# Reshaping an antibody against a Thermotoga sigma-70 region 2 protein

The target was an RNA polymerase sigma-70 region 2 domain-containing protein from an unclassified Thermotoga, possibly just one domain of it.

Target sequence: MKSRTERNELFMKYIPLMRSTASRFWKKYKKKIMSYEDLYQTICYLFLYAYELWDPERGKFGPHLKNVLEYKLKAMMKGEKAPRSKEYPFSFLKPKYTLKEEVG

Starting antibody Fv: VH: QVQLQQSGPELVRPGASVKISCKASGYTFTGYRMNWVKQRPGQGLEWIGWIRPDNGNTKYNEKFKGKATLTVDKSSSTAFMQLSSLTSEDSAVYFCATNTTDVLLYWGQGTTVTVSS VL: DIVMTQAAFSNPVTLGTSASISCRSSKSLLKDDLFYLLYWYLQRPGQSPQLLIYREFIRASGVPDRFSGSGSGTDFALRISRVEAEDVGVYYCGQALQLPYTFGTGTKLELK

A model of the two together, with the target as the first chain:
Amino acid sequence: MKSRTERNELFMKYIPLMRSTASRFWKKYKKKIMSYEDLYQTICYLFLYAYELWDPERGKFGPHLKNVLEYKLKAMMKGEKAPRSKEYPFSFLKPKYTLKEEVG
Amino acid sequence: QVQLQQSGPELVRPGASVKISCKASGYTFTGYRMNWVKQRPGQGLEWIGWIRPDNGNTKYNEKFKGKATLTVDKSSSTAFMQLSSLTSEDSAVYFCATNTTDVLLYWGQGTTVTVSS
Amino acid sequence: DIVMTQAAFSNPVTLGTSASISCRSSKSLLKDDLFYLLYWYLQRPGQSPQLLIYREFIRASGVPDRFSGSGSGTDFALRISRVEAEDVGVYYCGQALQLPYTFGTGTKLELK
């Protein structure tokens, strides 16, 4: 059972985790990251992505969110795009660390 | 620490042109689109367009095509907007603003342009 | 163009009470069935606009938790609990779903 109201309430509950994650990645990867706010907004986007993928029958949301944030942010540090970036192309990485879009 | 510092007020005559500037600091200038927004008293905010500083590509609100021309100088991290064929309807405060991800996050202090005969 | 509609004034409020500011779009702002590309800005007297709320409900860094956003489809609201003197100004909603980006005409929040 998933609704936007429930998702948004859960978002508020997990703000401390998202801010903690942002601070940790900012400290470790500052040279690659455009700005703190871009990183945080990317993390907020990953929350929405994690909620869409979450199957309540397979586990609690907290551990699921933590795993999604960790794995996706690490992948993006290596130049992968944010999930579903086709209409929302952005990268919180500085240009020299981002993968280029394929021409097409 | 991100700062967008705009040029000072302009008092200009109808029919003339004016070029205002927006100097960026505290972030990688070429990594963000630079937007321009018009605010007239009582009219709220109107998006004029944006420019990609990395390649100079622009998008304009159709209402401002032919009125506004957006350029950048990457070496000085400065964006420019030229307004041409000025009329009293161009009297306004003009803001530059960065387009981080999908939102205008950092705004300049505004530049007042007054068109007066 | 997506038209964003706001009333020009909110009802004047007493310090410490709640205020609610409404915004309506001419078209759904829902993107990818995930989030609304609806943003809230505050322009205090003599200042440039300040982002308050991303994507309908997400507070920007440094924005007090007494600000909250909600809505669905085409109807959106910004709520301010425990209004303070520094909250006086004009509140704009804006959309980033399609170009041209468009804003509401602003709602002025005034104290009694």
């Amino acid at each position: 059972m998933k609704s936007r109201t429930e998702r948004n309430e859960l978002f508020m509950k997990y703000i401390p985790l998202m801010r903690s994650t942002a601070s940790r990645f900012w400290k470790k990867y500052k040279k690659k990251i455009m700005s703190y706010e871009d990183l945080y907004q990317t993390i907020c986007y990953l929350f929405l992505y994690a909620y869409e993928l979450w199957d309540p029958e397979r586990g609690k949301f907290g551990p699921h969110l933590k795993n999604v944030l960790e794995y996706k942010l690490k992948a993006m540090m290596k130049g992968e795009k944010a999930p579903r970036s086709k209409e929302y192309p952005f990268s919180f990485l500085k240009p020299k660390y981002t993968l280029k879009e394929e021409v097409g | 620490q991100v700062q967008l510092q705009q040029s000072g007020p302009e008092l200009v005559r109808p029919g003339a042109s004016v070029k205002i500037s927006c100097k960026a600091s505290g972030y990688t200038f070429t990594g963000y689109r630079m937007n321009w927004v018009k605010q007239r008293p009582g009219q709220g905010l109107e998006w004029i367009g944006w420019i990609r500083p990395d390649n100079g590509n622009t998008k304009y609100n159709e209402k401002f095509k032919g009125k506004a021309t957006l350029t950048v100088d990457k070496s000085s991290s400065t964006a420019f907007m030229q307004l041409s064929s000025l009329t009293s309807e161009d009297s306004a405060v003009y803001f530059c603003a960065t387009n981080t991800t999908d939102v205008l996050l950092y705004w300049g202090q505004g530049t007042t342009v007054t068109v007066s005969s | 163009d997506i038209v964003m509609t706001q009333a020009a004034f909110s009802n004047p409020v007493t310090l410490g009470t709640s205020a609610s500011i409404s915004c309506r779009s001419s078209k759904s702002l829902l993107k990818d069935d995930l989030f609304y590309l609806l943003y809230w800005y505050l322009q205090r007297p003599g200042q440039s606009p300040q982002l308050l709320i991303y994507r309908e409900f997400i507070r920007a860094s440094g924005v007090p938790d007494r600000f909250s956003g909600s809505g669905s489809g085409t109807d959106f609201a910004l709520r301010i609990s425990r209004v303070e003197a520094e909250d006086v100004g004009v509140y704009y909603c804006g959309q980033a779903l399609q170009l041209p980006y468009t804003f509401g005409t602003g709602t002025k929040l005034e104290l009694k």

The starting design lay across the target's helices and neighboring loops. In light CDR-L2, F57 and I58 met target F11, while CDR-L1 placed L34 by target E52 and R84, and F35 against target Y45 and L48. Heavy Y32 hydrogen-bonded to target D38, and CDR-H3 reached target E37, Y88 and F90.

Residues are numbered sequentially along each chain, and each mutant was built on the best design so far, called the template. All structures and binding effects here are model predictions, and experiments might show something different.

## 1. Light L34N

Light L34N came out behind in the prediction. This CDR-L1 leucine had rested against target E52 and R84, with its backbone hydrogen-bonded to target R7. The mutant could not be placed reliably, but a shorter, polar asparagine would probably cover those long side chains less well.

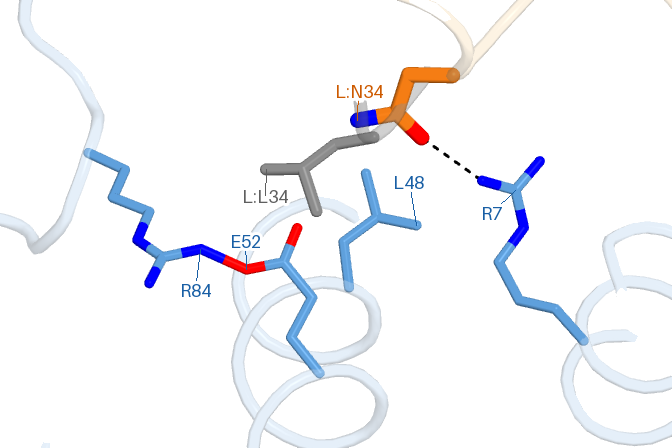
Light L34N near target R7, L48, E52 and R84, with the old side chain in gray, the new one in orange and the target's residues in blue. In every panel, a dashed line is a polar contact in that particular model; a bond that most other predictions lack is treated as absent in the text.

## 2. Heavy Y32N, light F57E

Heavy Y32N with light F57E finished far behind, without a dependable pose. The CDR-H1 tyrosine had contacted target M34 and D38, and the CDR-L2 phenylalanine had covered target N8, F11 and M12. Losing either ring could have hurt, as could putting a charge beside hydrophobic target F11.

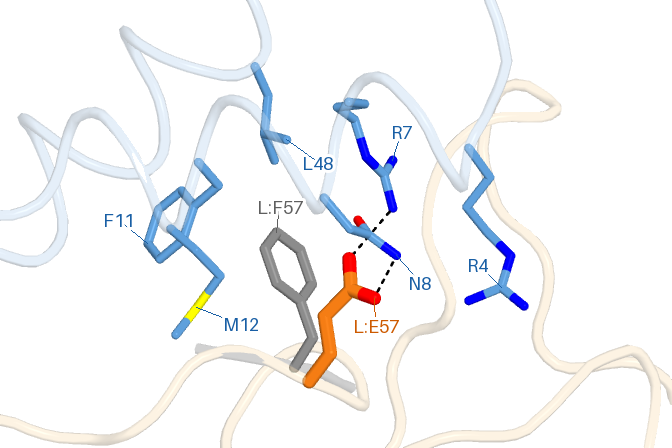
Light F57E among target R7, N8, F11, M12 and L48.

## 3. Heavy G31V, light R59Y

The prediction put heavy G31V with light R59Y behind the template. The CDR-H1 glycine had only grazed target M34 and P95, as had the CDR-L2 arginine at target M12, I15 and Y40. The new pose was uncertain, and such marginal contacts do not explain the setback.

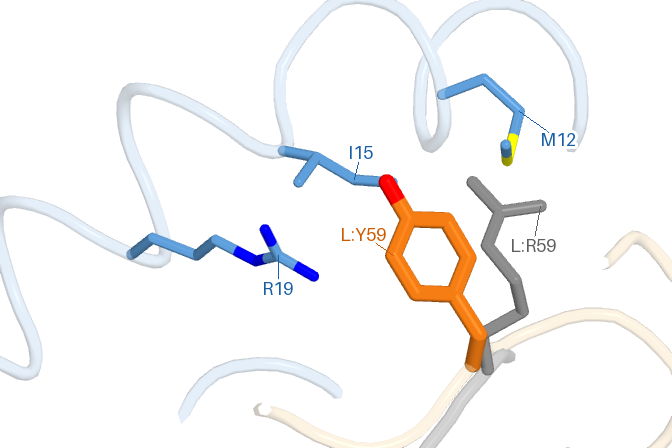
Light R59Y near target M12, I15 and R19.

## 4. Heavy T101K, light R59Q

Heavy T101K with light R59Q came out about level. In CDR-H3, the lysine kept threonine's contact with target F90, added target Y88 and formed a salt bridge with target D38. The glutamine stayed peripheral. Elsewhere, light S61 gained target Y36 and light R55 lost target Y45. Even with a new charge pair there was no net benefit, and the template stayed.

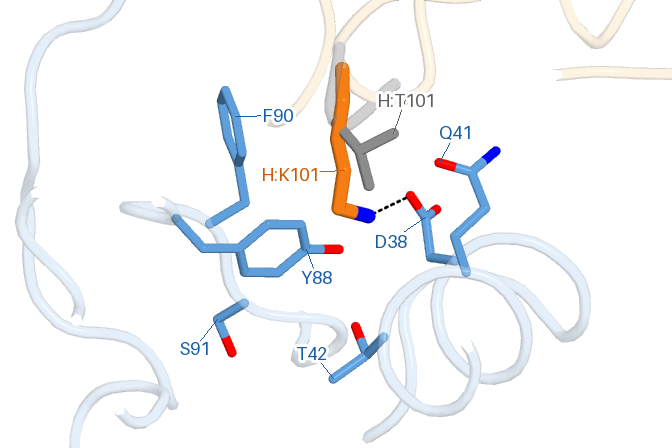
Heavy T101K with target D38, Q41, Y88 and F90.

## 5. Light F57M/I58Y

Light F57M/I58Y fell far behind in the prediction. These CDR-L2 neighbors had both pressed against target F11, with the isoleucine also reaching target C44. No reliable pose emerged. Trading a flat ring for a flexible chain while enlarging the residue beside it may have spoiled a close hydrophobic fit.

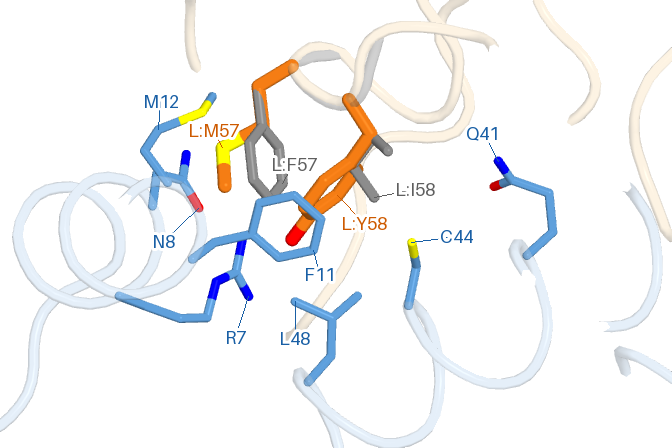
Light F57M/I58Y laid onto the template's pose, near target N8, F11, M12 and C44.

## 6. Light I58W/A60Y

Light I58W/A60Y also ended far behind. The isoleucine had sat against target F11 and C44, while the alanine just brushed target E37. Two large rings may have crowded CDR-L2 against the helices, although the uncertain pose leaves that as an inference.

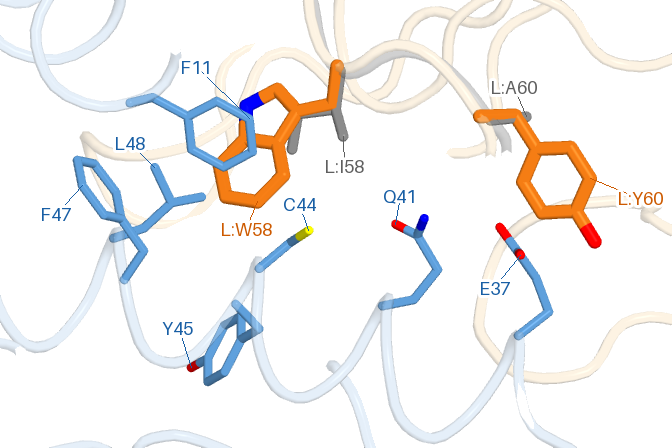
Light I58W/A60Y laid onto the template's pose, near target F11, E37, Q41 and C44.

## 7. Light L30W/F57L

With light L30W/F57L, the design came out behind. The CDR-L1 leucine had hardly met target R4, whereas light F57 lay on target N8, F11 and M12. Leucine is hydrophobic but lacks phenylalanine's broad face, which may have mattered. The pose was unresolved, and the tryptophan could also have been responsible.

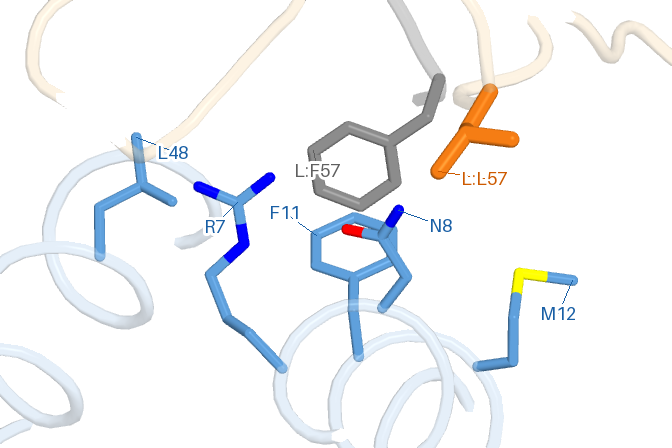
Light F57L beside target N8, F11, M12 and L48.

## 8. Heavy L105Y

Heavy L105Y came out far ahead in the prediction. The CDR-H3 leucine had simply leaned on target E37. Tyrosine kept that contact and added a hydrogen bond, pairing a hydroxyl-bearing ring with an acidic side chain.

Other residues adjusted too. Heavy T100 hydrogen-bonded to target Q41, light R55 left target Y45 and bonded to the backbone of target Q41, and light L34 gained target Y45. The benefit probably reflected this wider settling as well as the local bond. This mutant became the template.

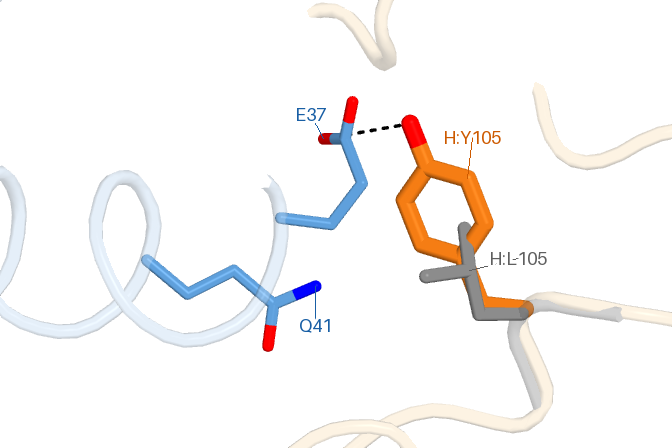
Heavy L105Y beside target E37 and Q41.

## 9. Light R55K/F57L

Light R55K/F57L dropped far behind the new template. Lysine kept arginine's charge but lost its hydrogen bond to the backbone of target Q41, only skimming that residue and target Y88. Leucine held target N8 and F11 but missed target L48, which phenylalanine had reached in this template. The pose shifted, and light I58 lost target F11. Charge and hydrophobicity apparently could not stand in for shape.

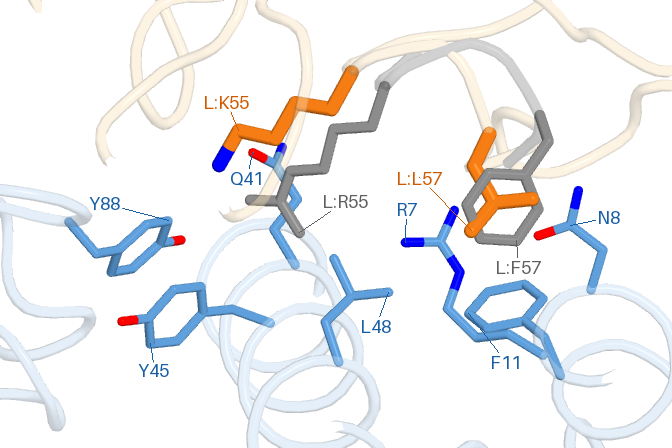
Light R55K/F57L with target N8, F11, Q41, L48 and Y88.

## 10. Heavy Y105N, light F57Q

The prediction placed heavy Y105N with light F57Q far behind, with no trustworthy pose. Asparagine can hydrogen-bond, but may be too short to replace tyrosine at target E37. Glutamine would offer a polar amide where phenylalanine had covered target N8, F11 and L48. The two effects could not be separated.

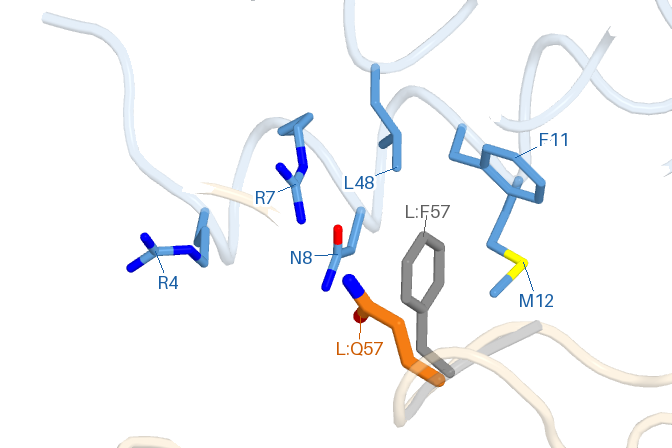
Light F57Q laid onto the template's pose, near target N8, F11 and L48.

## 11. Light F57M

On its own, light F57M came out far behind. This isolated the loss of the ring lying against target N8, F11 and L48. The mutant had no dependable pose, but since methionine is also hydrophobic, the result suggests that this patch favors a rigid aromatic face.

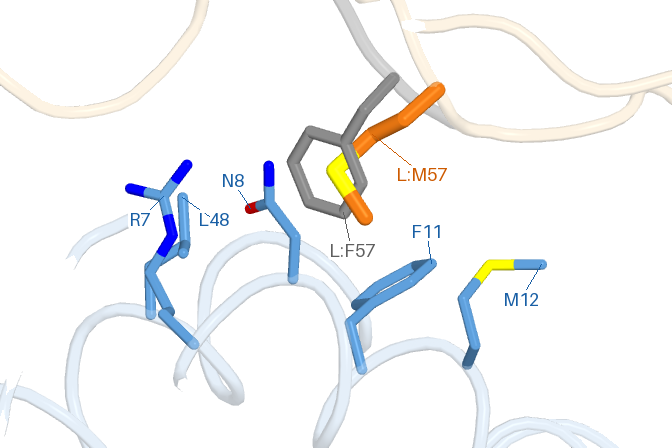
Light F57M near target N8, F11, M12 and L48.

## 12. Heavy T28D/Y32W

Heavy T28D/Y32W finished roughly even with the template. Aspartate touched target M34 as threonine had. Tryptophan kept tyrosine's contact with target M34 and hydrogen bond to target D38, but lay against target S35 instead of bonding to it. CDR-H1 thus seemed able to hold a larger ring, though the pair was not carried forward.

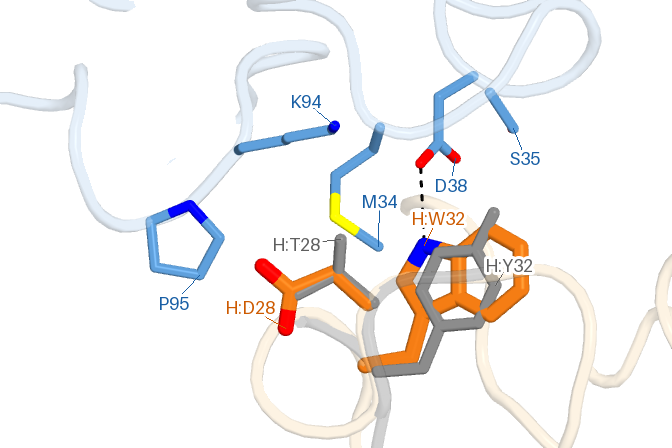
Heavy T28D/Y32W near target M34, S35, D38 and P95.

## 13. Heavy Y32L, light F57T

Heavy Y32L with light F57T landed far behind in the prediction, and its placement was uncertain. Leucine's side chain cannot make tyrosine's hydrogen bonds to target S35 and D38. Threonine is probably too small to span target N8, F11 and L48. Either loss could have contributed.

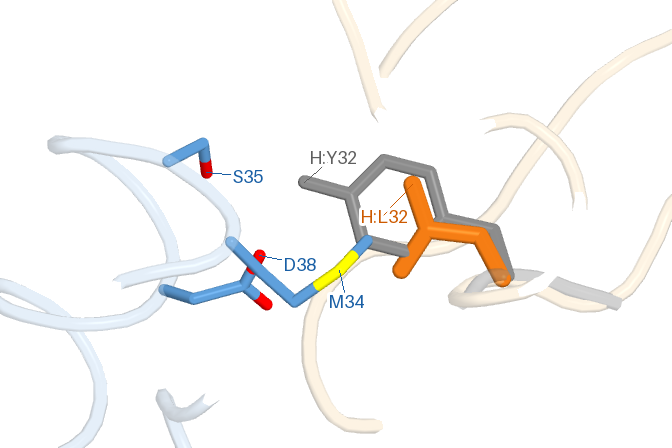
Heavy Y32L laid onto the template's pose, near target M34, S35 and D38.

## 14. Heavy T100P, light Y54G

Heavy T100P with light Y54G came out far behind. Both original residues had met target Q41, the CDR-H3 threonine through a hydrogen bond and the framework tyrosine through close contact. Proline removes the hydroxyl and constrains the loop, while glycine removes the side chain entirely. No reliable pose emerged, but target Q41 plausibly lost support from both chains.

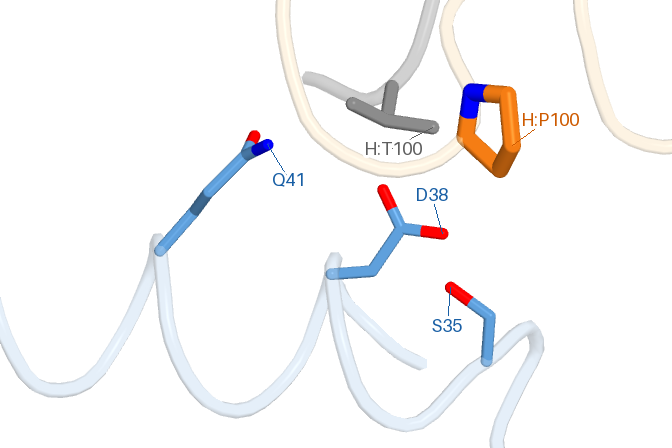
Heavy T100P laid onto the template's pose, near target S35, D38 and Q41.

## 15. Light D32F/D33G

Light D32F/D33G moved ahead in the prediction. In CDR-L1, light D32 had touched target R84, and the new phenylalanine lay against target E87. Position 33 made no consistent contact before or after, while heavy D102 gained target F90.

Light D32 had sat near the like-charged target E87 in the starting design, so removing negative charge may have helped. So might the ring's added surface or glycine's flexibility. Both changes entered the template.

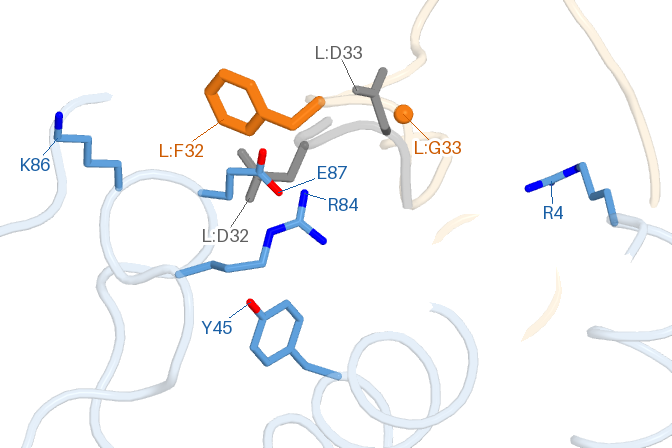
Light D32F/D33G near target Y45, R84, K86 and E87.

## 16. Heavy Y32W, light L37A

Heavy Y32W with light L37A came out ahead. Tryptophan again lay across target M34, S35 and D38, keeping tyrosine's hydrogen bond to D38 but not to S35. Light position 37, in CDR-L1, had no lasting target contact in either form. Heavy Y105 and light S61 lost their hydrogen bonds to target E37, and light I58 lost target C44.

These contacts do not readily explain the gain. Heavy Y32W had been level when paired with heavy T28D, and neither change here was tested alone. Both were carried forward.

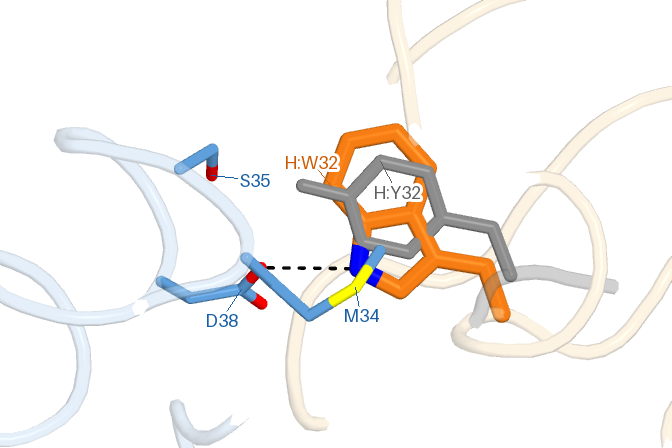
Heavy Y32W against target M34, S35 and D38.

## 17. Heavy R33I, light L34M

Heavy R33I with light L34M made little difference in the prediction. In CDR-H1, isoleucine touched target Y88 as arginine had. Methionine kept leucine's contacts with target Y45, Y49, E52 and R84 and added target L48, but the backbone hydrogen bond to target R7 disappeared.

Heavy Y27, heavy T28 and light R55 picked up target M34, P95 and Y45 respectively, while light E56 lost a salt bridge with target R4. Gains and losses may have cancelled, and the template stayed.

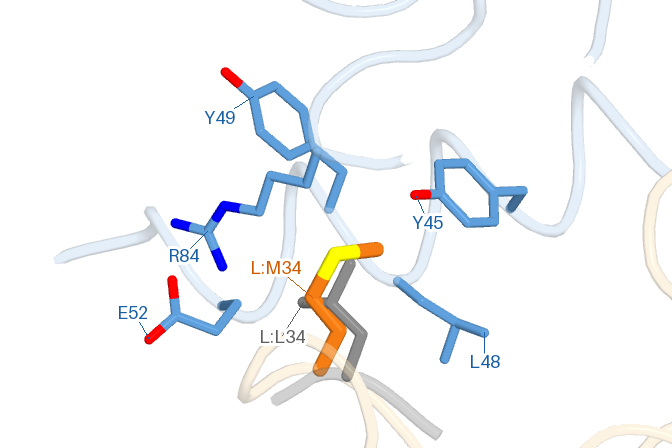
Light L34M among target Y45, L48, Y49, E52 and R84.

## The resulting design

The best design was mutant 16, carrying heavy Y32W/L105Y and light D32F/D33G/L37A. It came out far ahead of the start in the prediction, with a confidently modelled interface.

Final sequence: VH: QVQLQQSGPELVRPGASVKISCKASGYTFTGWRMNWVKQRPGQGLEWIGWIRPDNGNTKYNEKFKGKATLTVDKSSSTAFMQLSSLTSEDSAVYFCATNTTDVLYYWGQGTTVTVSS VL: DIVMTQAAFSNPVTLGTSASISCRSSKSLLKFGLFYALYWYLQRPGQSPQLLIYREFIRASGVPDRFSGSGSGTDFALRISRVEAEDVGVYYCGQALQLPYTFGTGTKLELK

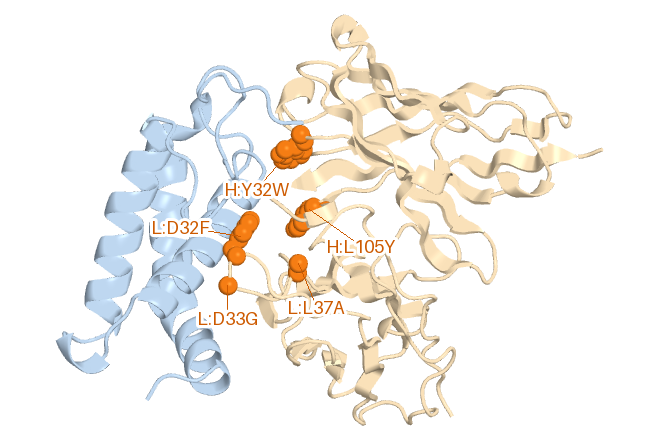
The final complex, with the target in pale blue, the antibody in pale orange and side chains that differ from the start as orange spheres.

## What this target wants

The predictions favor a hydrophobic light-chain surface against the target's helices. Light F57 covered target R7, N8, F11 and L48, with the compact light I58 beside it. Light L34 and F35 met the area around target Y45, and position 34 seemed to suit leucine or methionine better than asparagine. Light F32, introduced together with G33, ended up against target Y45, R84 and S85.

On the heavy chain, they favor tyrosine at 105 beside target E37, the clearest single improvement, although its hydrogen bond did not persist. Position 32 suited a ring able to donate a hydrogen bond to target D38, either tyrosine or tryptophan. Target Q41 was held by heavy T100 and T101 and light Y54 and R55, so those small hydroxyl residues, the ring and the arginine look worth keeping. At the edges, light K31 and E56 supplied complementary charges to target E87 and R4.

Above all, the predictions argue against replacing light F57 with a nonaromatic residue, since every mutant that did so fell behind. With less certainty, because the changes came in pairs, they discourage bulky rings at light 58, nonaromatic residues at heavy 32 and stripping away the partners of target Q41.